# Reviewing a nanobody against a Nif11 domain

An arginine near the end of the target chain was the site's most distinctive residue, a positive charge directly after a stretch rich in methionine, leucine and isoleucine. The target was a Nif11 domain-containing protein from Cyanophyceae, possibly just one domain of it, and the binder was a nanobody (VHH). All structures and binding effects described here were computed, and none was measured.

Target sequence: MSSQVAQFHQQVLQDRTLVEQLRTAGNFQGFVHLTVKLGKEHGYNFTQREVETYVRRNMLTLIRQFS

Starting nanobody: EVQLVESGGGLVQAGGSLRLSCAASGFTISNAIVYWYRQAPGKEREWVAAINKLGMSAYADSVKGRFTISRDNSKNTVYLQMNSLKPEDTAVYYCNVEDKYRDGGSVNYWGQGTQVTVSS

Modelled complex:
């Protein structure tokens, strides 16, 4: 069963606008805050801590996707 | 005209530290992914660390907790701080820059490498 962060991640990859918005973050903290904000706007309910945990588990993949 | 230059290598005793630099010229690394790789004699090149424009960083298990990758966009340079060095870290270290275009293409640049030798 996928977490809400993982579900949002898949939605982001299918939406070029979301990918480009996340690429505008200036640093990691900004990326985390923006992910939470965009997630809420798209009907998800996850926290900064949940995003940080997900990123740490998937770091190399995410480095390539949001570069 | 594009160039990557690694520096900071040398001979160091086990337990010591070195800081490697990867300086770019002819292009801007601010939006690029920068990787460090290393290759020991007789072995295949292995990935060590990576950092993207957001400062997201990842490390191979063999170096996690000992090495730190960082970037200074004002100097167009990426660093690898290597602490608690072991003889097993002896290798030529290479930086590799993946510069992505918005149209989906990318280009990779490689430096010529810098030697790190850790004596016991």
């Amino acid at each position: 069963m996928s977490s809400q962060v993982a579900q949002f991640h898949q939605q982001v990859l299918q939406d070029r606008t979301l990918v480009e918005q996340l690429r505008t973050a200036g640093n990691f903290q900004g990326f985390v805050h923006l992910t939470v904000k965009l997630g809420k706007e798209h009907g998800y309910n996850f926290t900064q801590r949940e995003v940080e945990t997900y990123v740490r588990r998937n770091m190399l993949t995410l480095i390539r996707q949001f570069s | 005209e594009v160039q990557l230059v690694e520096s900071g290598g040398g001979l160091v005793q086990a337990g010591g530290s070195l800081r490697l630099s990867c300086a770019a010229s002819g292009f801007t690394i601010s939006n690029a992914i920068v990787y460090w790789y290393r290759q020991a004699p007789g072995k295949e090149r292995e990935w060590v660390a990576a950092i993207n424009k957001l400062g997201m960083s990842a490390y191979a298990d063999s170096v996690k907790g000992r090495f730190t990758i960082s970037r200074d966009n004002s100097k167009n340079t990426v660093y690898l701080q290597m602490n608690s060095l072991k003889p097993e870290d002896t290798a030529v270290y290479y930086c590799n820059v993946e510069d992505k275009y918005r149209d989906g293409g990318s280009v990779n640049y490689w430096g010529q490498g810098t030697q790190v030798t850790v004596s016991s």

Residues are numbered sequentially along each chain, without an antibody numbering scheme. Each round altered the baseline, the best design up to that point. The model could not place the starting nanobody reliably on the target, so its contacts were unknown.

## 1. Position 58

The first round put valine in place of Ala58, in the binder's CDR2 loop. The modelled interaction stayed about level, and the baseline was kept. Valine added a little branched bulk, but the binding position remained uncertain.

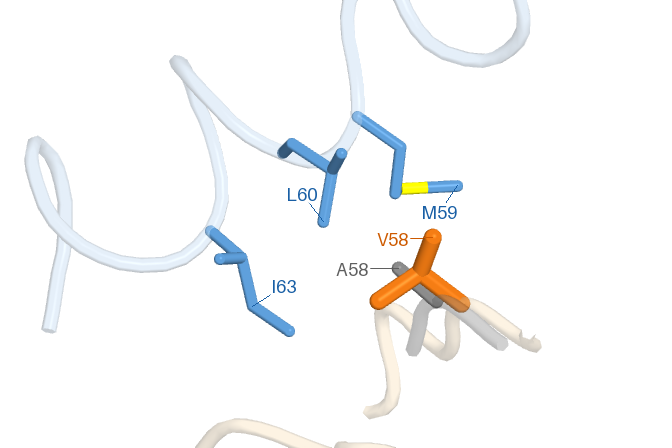
Valine in place of Ala58 near target Met59, Leu60 and Ile63, with the old side chain gray, the new one orange and target residues blue. Each close-up shows one of several predicted models, with close polar atoms joined by dashes; the text goes by what most predictions agree on, which may be fewer bonds.

## 2. Positions 54 and 57

Two CDR2 replacements came together, isoleucine in place of Leu54 and glycine in place of Ser57. The pair underperformed in silico and was dropped. Isoleucine branches closer to the backbone and glycine loosens a loop, but with no dependable structure neither could be singled out.

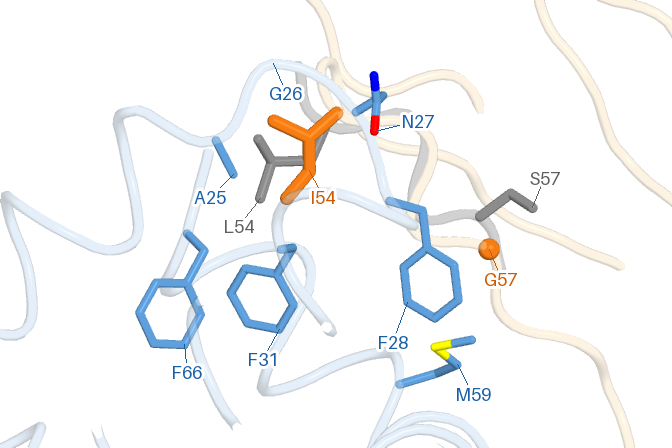
Isoleucine in place of Leu54 and glycine in place of Ser57, with target Ala25 to Phe28, Phe31, Met59 and Phe66.

## 3. Positions 50 and 54

CDR2 next received tyrosine in place of Ala50 and phenylalanine in place of Leu54. This variant was expected to be a weaker binder, so the baseline stood. It had no settled placement to show whether either ring was responsible.

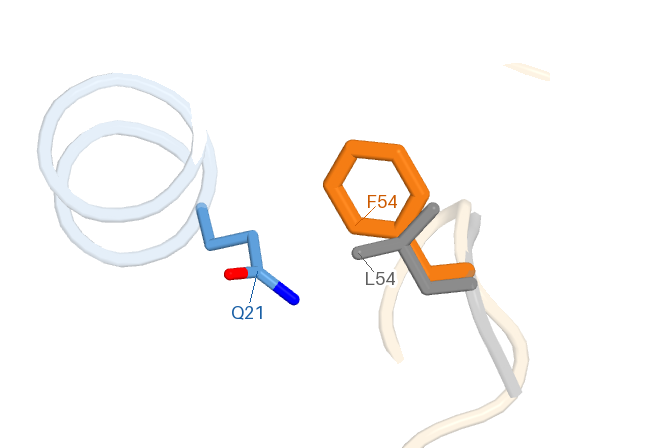
Phenylalanine in place of Leu54 near target Gln21, with the old binder laid onto the new pose.

## 4. Position 58

This round tried methionine in place of Ala58 in CDR2. The modelled interaction got weaker, and alanine stayed. The long side chain may have needed more room than valine, though the docking was too uncertain to tell.

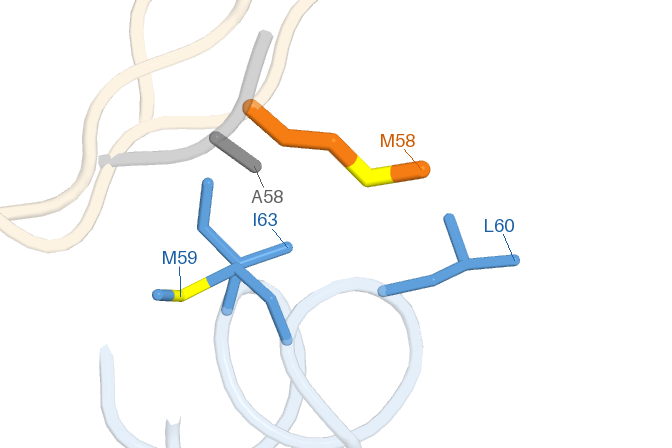
Methionine in place of Ala58, with target Met59, Leu60 and Ile63.

## 5. Position 35

In CDR1, glutamine went in place of Tyr35. By the model, binding was about as likely as before, and the replacement was not adopted. Trading an aromatic ring for a polar amide left the placement unresolved.

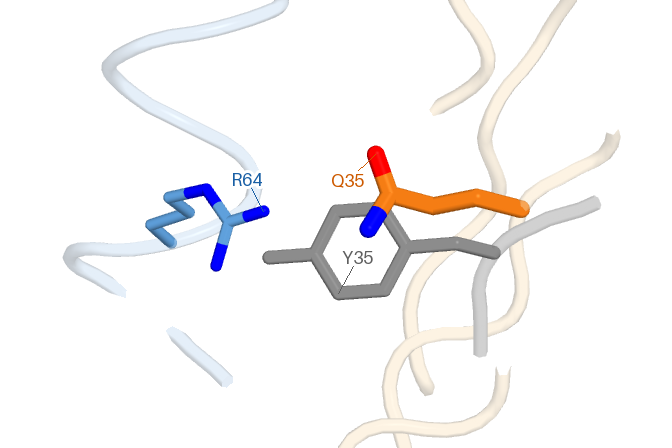
Glutamine in place of Tyr35, with target Arg64.

## 6. Position 100

CDR3 was given arginine in place of Lys100. The variant matched the baseline in silico and did not replace it. Both side chains are long and positive, which may explain the similarity, but there were no trustworthy contacts to compare.

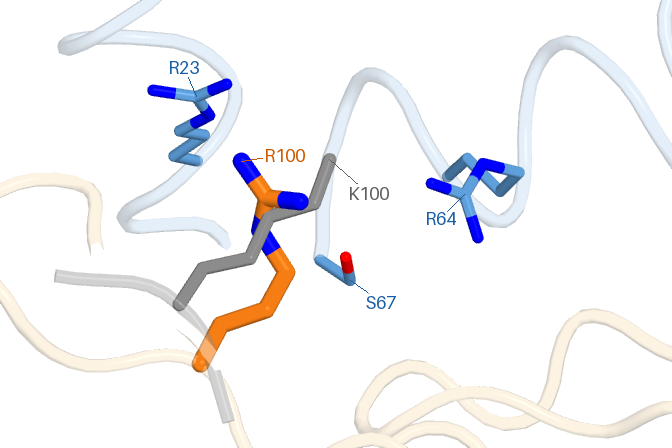
Arginine in place of Lys100, with target Arg23, Arg64 and Ser67.

## 7. Position 53

Phenylalanine in place of Lys53 exchanged a flexible, charged CDR2 side chain for a rigid ring. The result was less likely to bind, by the model, and was discarded. Its uncertain placement offered no explanation.

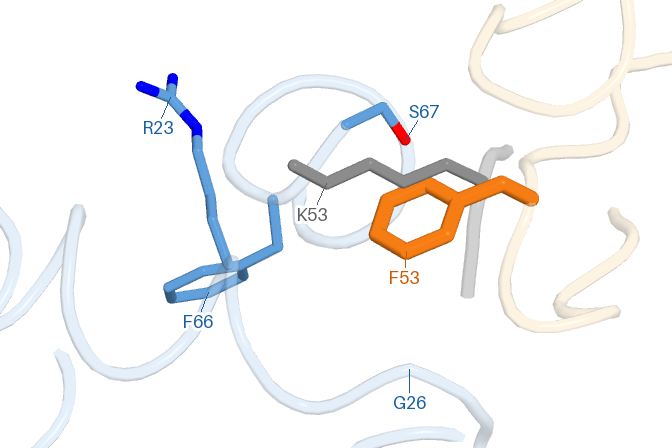
Phenylalanine in place of Lys53, with target Arg23, Gly26, Phe66 and Ser67.

## 8. Position 52

Glutamine in place of Asn52 lengthened a CDR2 amide by one carbon. It underperformed in silico, and asparagine was retained. Extra reach can misalign hydrogen bonds, but this complex was too poorly defined to show that.

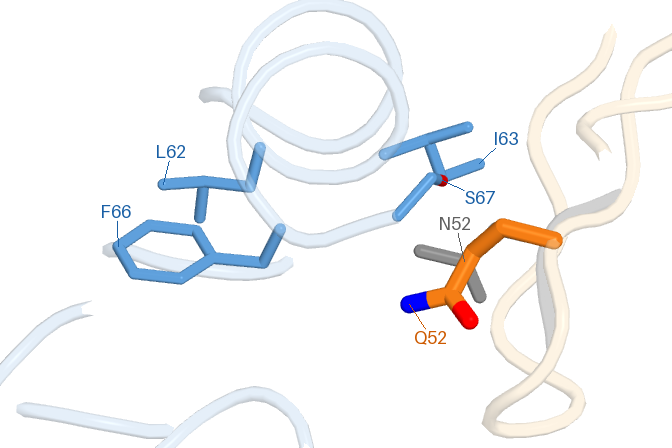
Glutamine in place of Asn52, with target Leu62, Ile63, Phe66 and Ser67.

## 9. Position 53

The replacement here was asparagine in place of Lys53 in CDR2. Predicted binding was essentially unchanged, as was the baseline. The placement stayed unclear, but the result suggested that phenylalanine's penalty in round 7 had involved more than the lost charge.

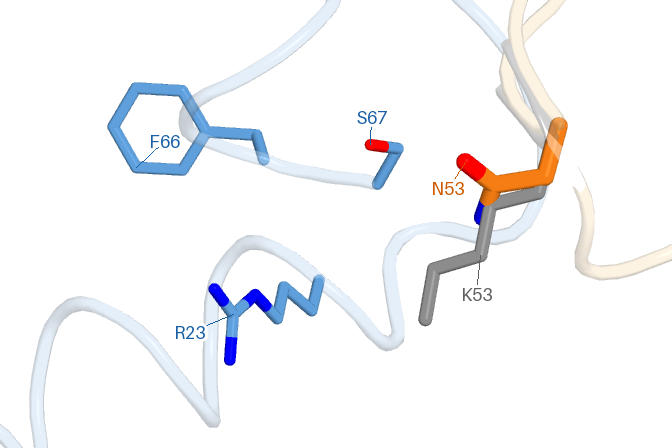
Asparagine in place of Lys53, with target Arg23, Phe66 and Ser67.

## 10. Position 50

Phenylalanine went in place of Ala50 in CDR2, with no accompanying change. A weaker binder was expected from this replacement, and it was set aside. Both variants with a ring here had now fared worse, hinting at limited space, though neither was placed reliably.

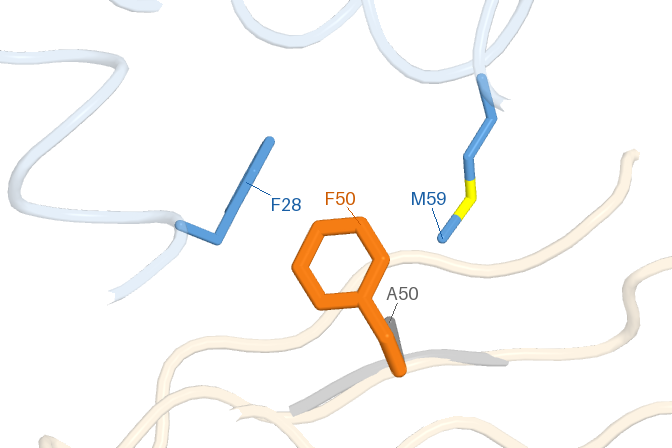
Phenylalanine in place of Ala50 near target Phe28 and Met59, with the old binder laid onto the new pose.

## 11. Positions 55 and 56

Neighbouring CDR2 residues changed together, with tyrosine in place of Gly55 and phenylalanine in place of Met56. Neither old residue had known contacts. The modelled interaction got far stronger, and this design became the baseline.

The nanobody now had a well-defined position. Its Tyr55 lay against target Asn27, while its Phe56 nestled among target Phe28, Phe31, Val55, Met59, Leu62 and Ile63. These helical residues formed a hydrophobic pocket, and burying a ring there plausibly anchored the loop. This round alone could not divide the credit between the replacements.

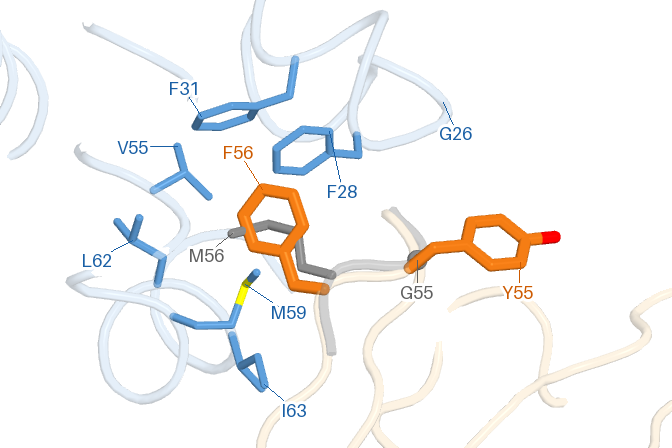
Phenylalanine in place of Met56 and tyrosine in place of Gly55, with target Gly26, Phe28, Phe31, Val55, Met59, Leu62 and Ile63.

## 12. Position 58

Valine in place of Ala58 was tried on the new baseline, where that CDR2 alanine touched target Leu60. The variant underperformed in silico and was not kept.

Valine reached both Met59 and Leu60 of the target, but the binder's framework Trp47 lost its contact with Leu60. The extra bulk may have nudged the surfaces apart. The same replacement had been neutral in round 1, perhaps because there had been no settled fit to disturb.

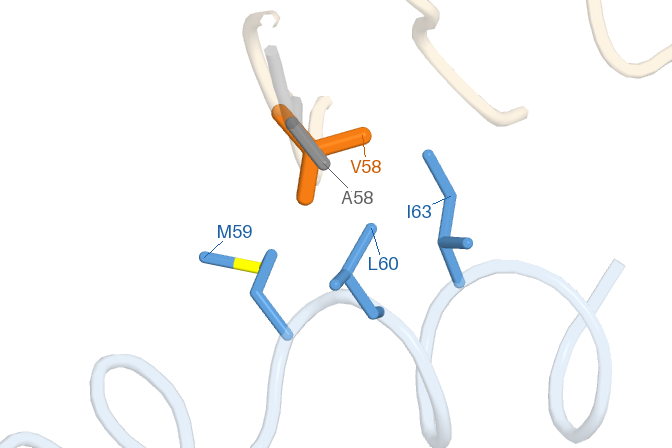
Valine in place of Ala58, with target Met59, Leu60 and Ile63.

## 13. Position 33

This round placed leucine in place of Ile33, a CDR1 residue resting on target Ile63, Arg64 and Ser67. The variant was expected to be a stronger binder and was carried forward.

Leucine kept Ile63 and Ser67 but no longer touched Arg64, while binder Asn52 gained contact with Ser67. Moving the side chain's branch outward may have eased the fit, although the contacts did not clearly explain the gain.

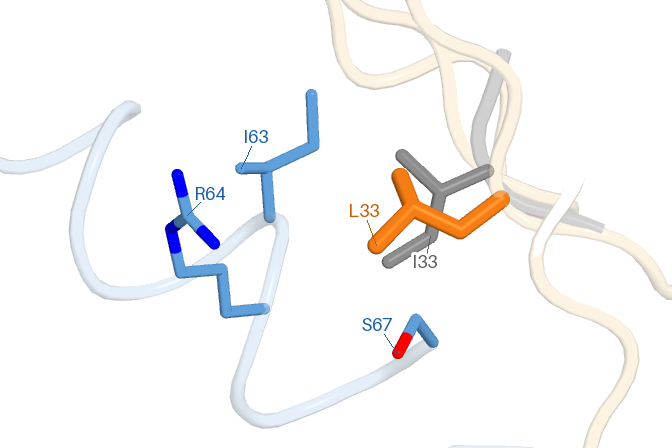
Leucine in place of Ile33, with target Ile63, Arg64 and Ser67.

## 14. Position 56

Methionine in place of Phe56 restored the original CDR2 residue while leaving Tyr55. The ring had sat in the target's hydrophobic pocket. By the model, the variant was far less likely to bind, and phenylalanine stayed.

Methionine still touched target Met59, Leu62 and Ile63 but missed Phe28, Phe31 and Val55. Binder Leu54 also came away from target Gly26. This isolated a major role for Phe56, probably because a broad ring filled the pocket and met its aromatic residues as a slender chain could not.

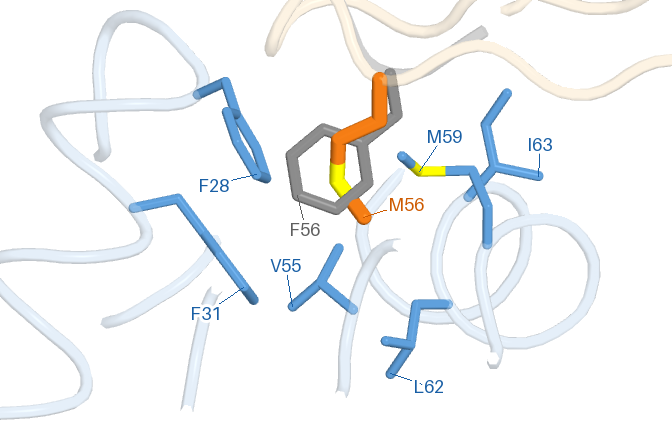
Methionine in place of Phe56, with target Phe28, Phe31, Val55, Met59, Leu62 and Ile63.

## 15. Position 54

Arginine went in place of Leu54 in CDR2. The leucine had lain along target Ala25, Gly26, Asn27 and Phe31, and its backbone had hydrogen-bonded to that of Phe28. The modelled interaction got far weaker, leaving the baseline as it was.

The model could no longer position the binder with confidence. A long, charged side chain probably suited this snug, uncharged spot poorly. Earlier variants with isoleucine or phenylalanine here had also fared worse, though each had carried a second replacement.

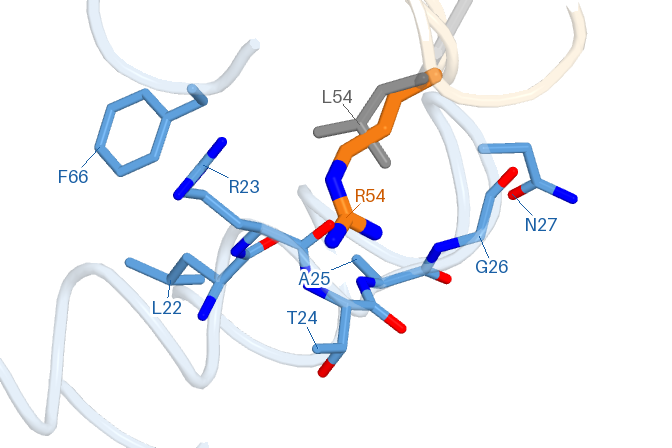
Arginine in place of Leu54, with target Leu22 to Asn27 and Phe66, the variant being laid onto the earlier design's pose.

## 16. Position 57

Methionine was introduced in place of Ser57, a CDR2 residue that only grazed target Met59 and Ile63. It outperformed the baseline in silico and took over that role.

Methionine made similarly faint contact with the same residues. A nonpolar side chain may have suited their greasy surface better, but the contacts did not account for the improvement.

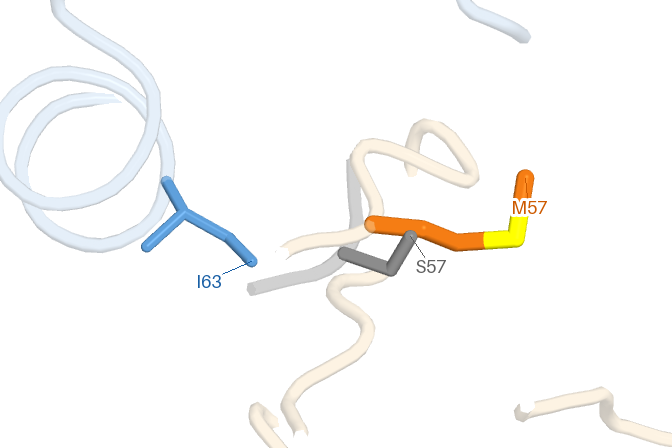
Methionine in place of Ser57, with target Ile63.

## 17. Position 100

CDR3 received phenylalanine in place of Lys100, whose positive charge had sat close to target Arg64. This design was more likely to bind, by the model, and became the baseline.

The ring settled against target Arg64 and Ser67, while binder Leu33 lost touch with Ser67. The replacement probably relieved charge repulsion and offered a flat face for the arginine to lie on. Arginine in round 6 had kept the charge and brought no gain, consistent with this reading, although that earlier placement was uncertain.

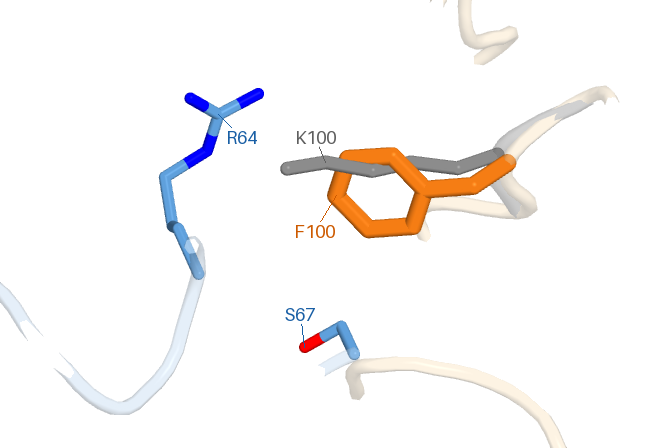
Phenylalanine in place of Lys100, with target Arg64 and Ser67.

## 18. Position 56

Isoleucine went in place of Phe56, the CDR2 ring in the target's pocket. The variant was expected to be a weaker binder and was not adopted.

Isoleucine retained target Phe31, Leu62 and Ile63 but lost Phe28, Val55 and Met59. Elsewhere, binder Ser30 and Tyr35 gained hydrogen bonds to target Arg23 and Arg64 respectively, and binder Ala50 met Ile63. Binder Trp47 and Lys53 lost their respective contacts with Leu60 and Ser67, and Asn52 lost its hydrogen bond to the Phe66 backbone. Like methionine, isoleucine apparently underfilled the pocket, and the new contacts did not compensate.

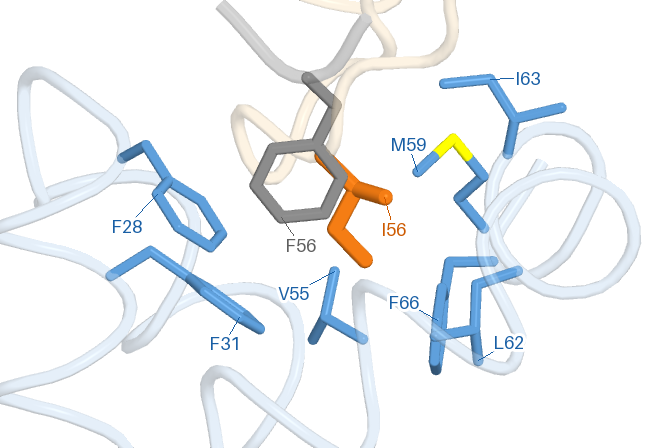
Isoleucine in place of Phe56, with target Phe28, Phe31, Val55, Met59, Leu62, Ile63 and Phe66.

## The resulting design and what the target favored

The best design came from round 17 and carried Leu33, Tyr55, Phe56, Met57 and Phe100. It had a confidently predicted interface and far outperformed the starting nanobody in silico.

Final nanobody: EVQLVESGGGLVQAGGSLRLSCAASGFTISNALVYWYRQAPGKEREWVAAINKLYFMAYADSVKGRFTISRDNSKNTVYLQMNSLKPEDTAVYYCNVEDFYRDGGSVNYWGQGTQVTVSS

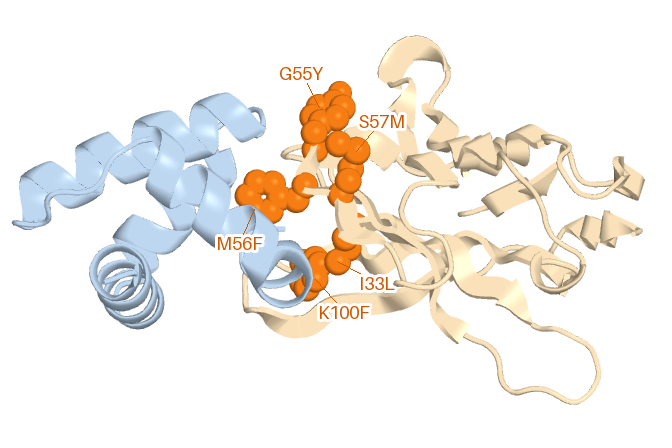
The whole final complex, with the target pale blue, the binder pale orange and side chains that differ from the start as orange spheres.

Above all, the predictions favored an aromatic ring at binder position 56, filling the pocket of target Phe28, Phe31, Val55, Met59, Leu62 and Ile63. Beside it they favored leucine at 54, lying along the target's Ala25 to Asn27 loop with a backbone hydrogen bond to Phe28. Binder Tyr55 covered target Asn27, though its own contribution was never isolated. Binder Asn52 supplied a short amide that hydrogen-bonded to the backbone of target Ile63 and Phe66.

Around target Arg64, the model preferred phenylalanine at binder position 100 and leucine at 33, which touched both Ile63 and Arg64 in the final complex. Binder Glu98 formed a salt bridge with that arginine but was never varied. Methionine was favored at 57 for unclear reasons, and a small alanine at 58 seemed to leave room for binder Trp47 to reach target Leu60.

The predictions argued against smaller, nonaromatic side chains at 56, arginine at 54, extra bulk at 58 and a positive charge at 100 facing target Arg64. More tentatively, since the evidence came from poorly placed complexes, they also disfavored rings at 50 and 53 and a longer amide at 52.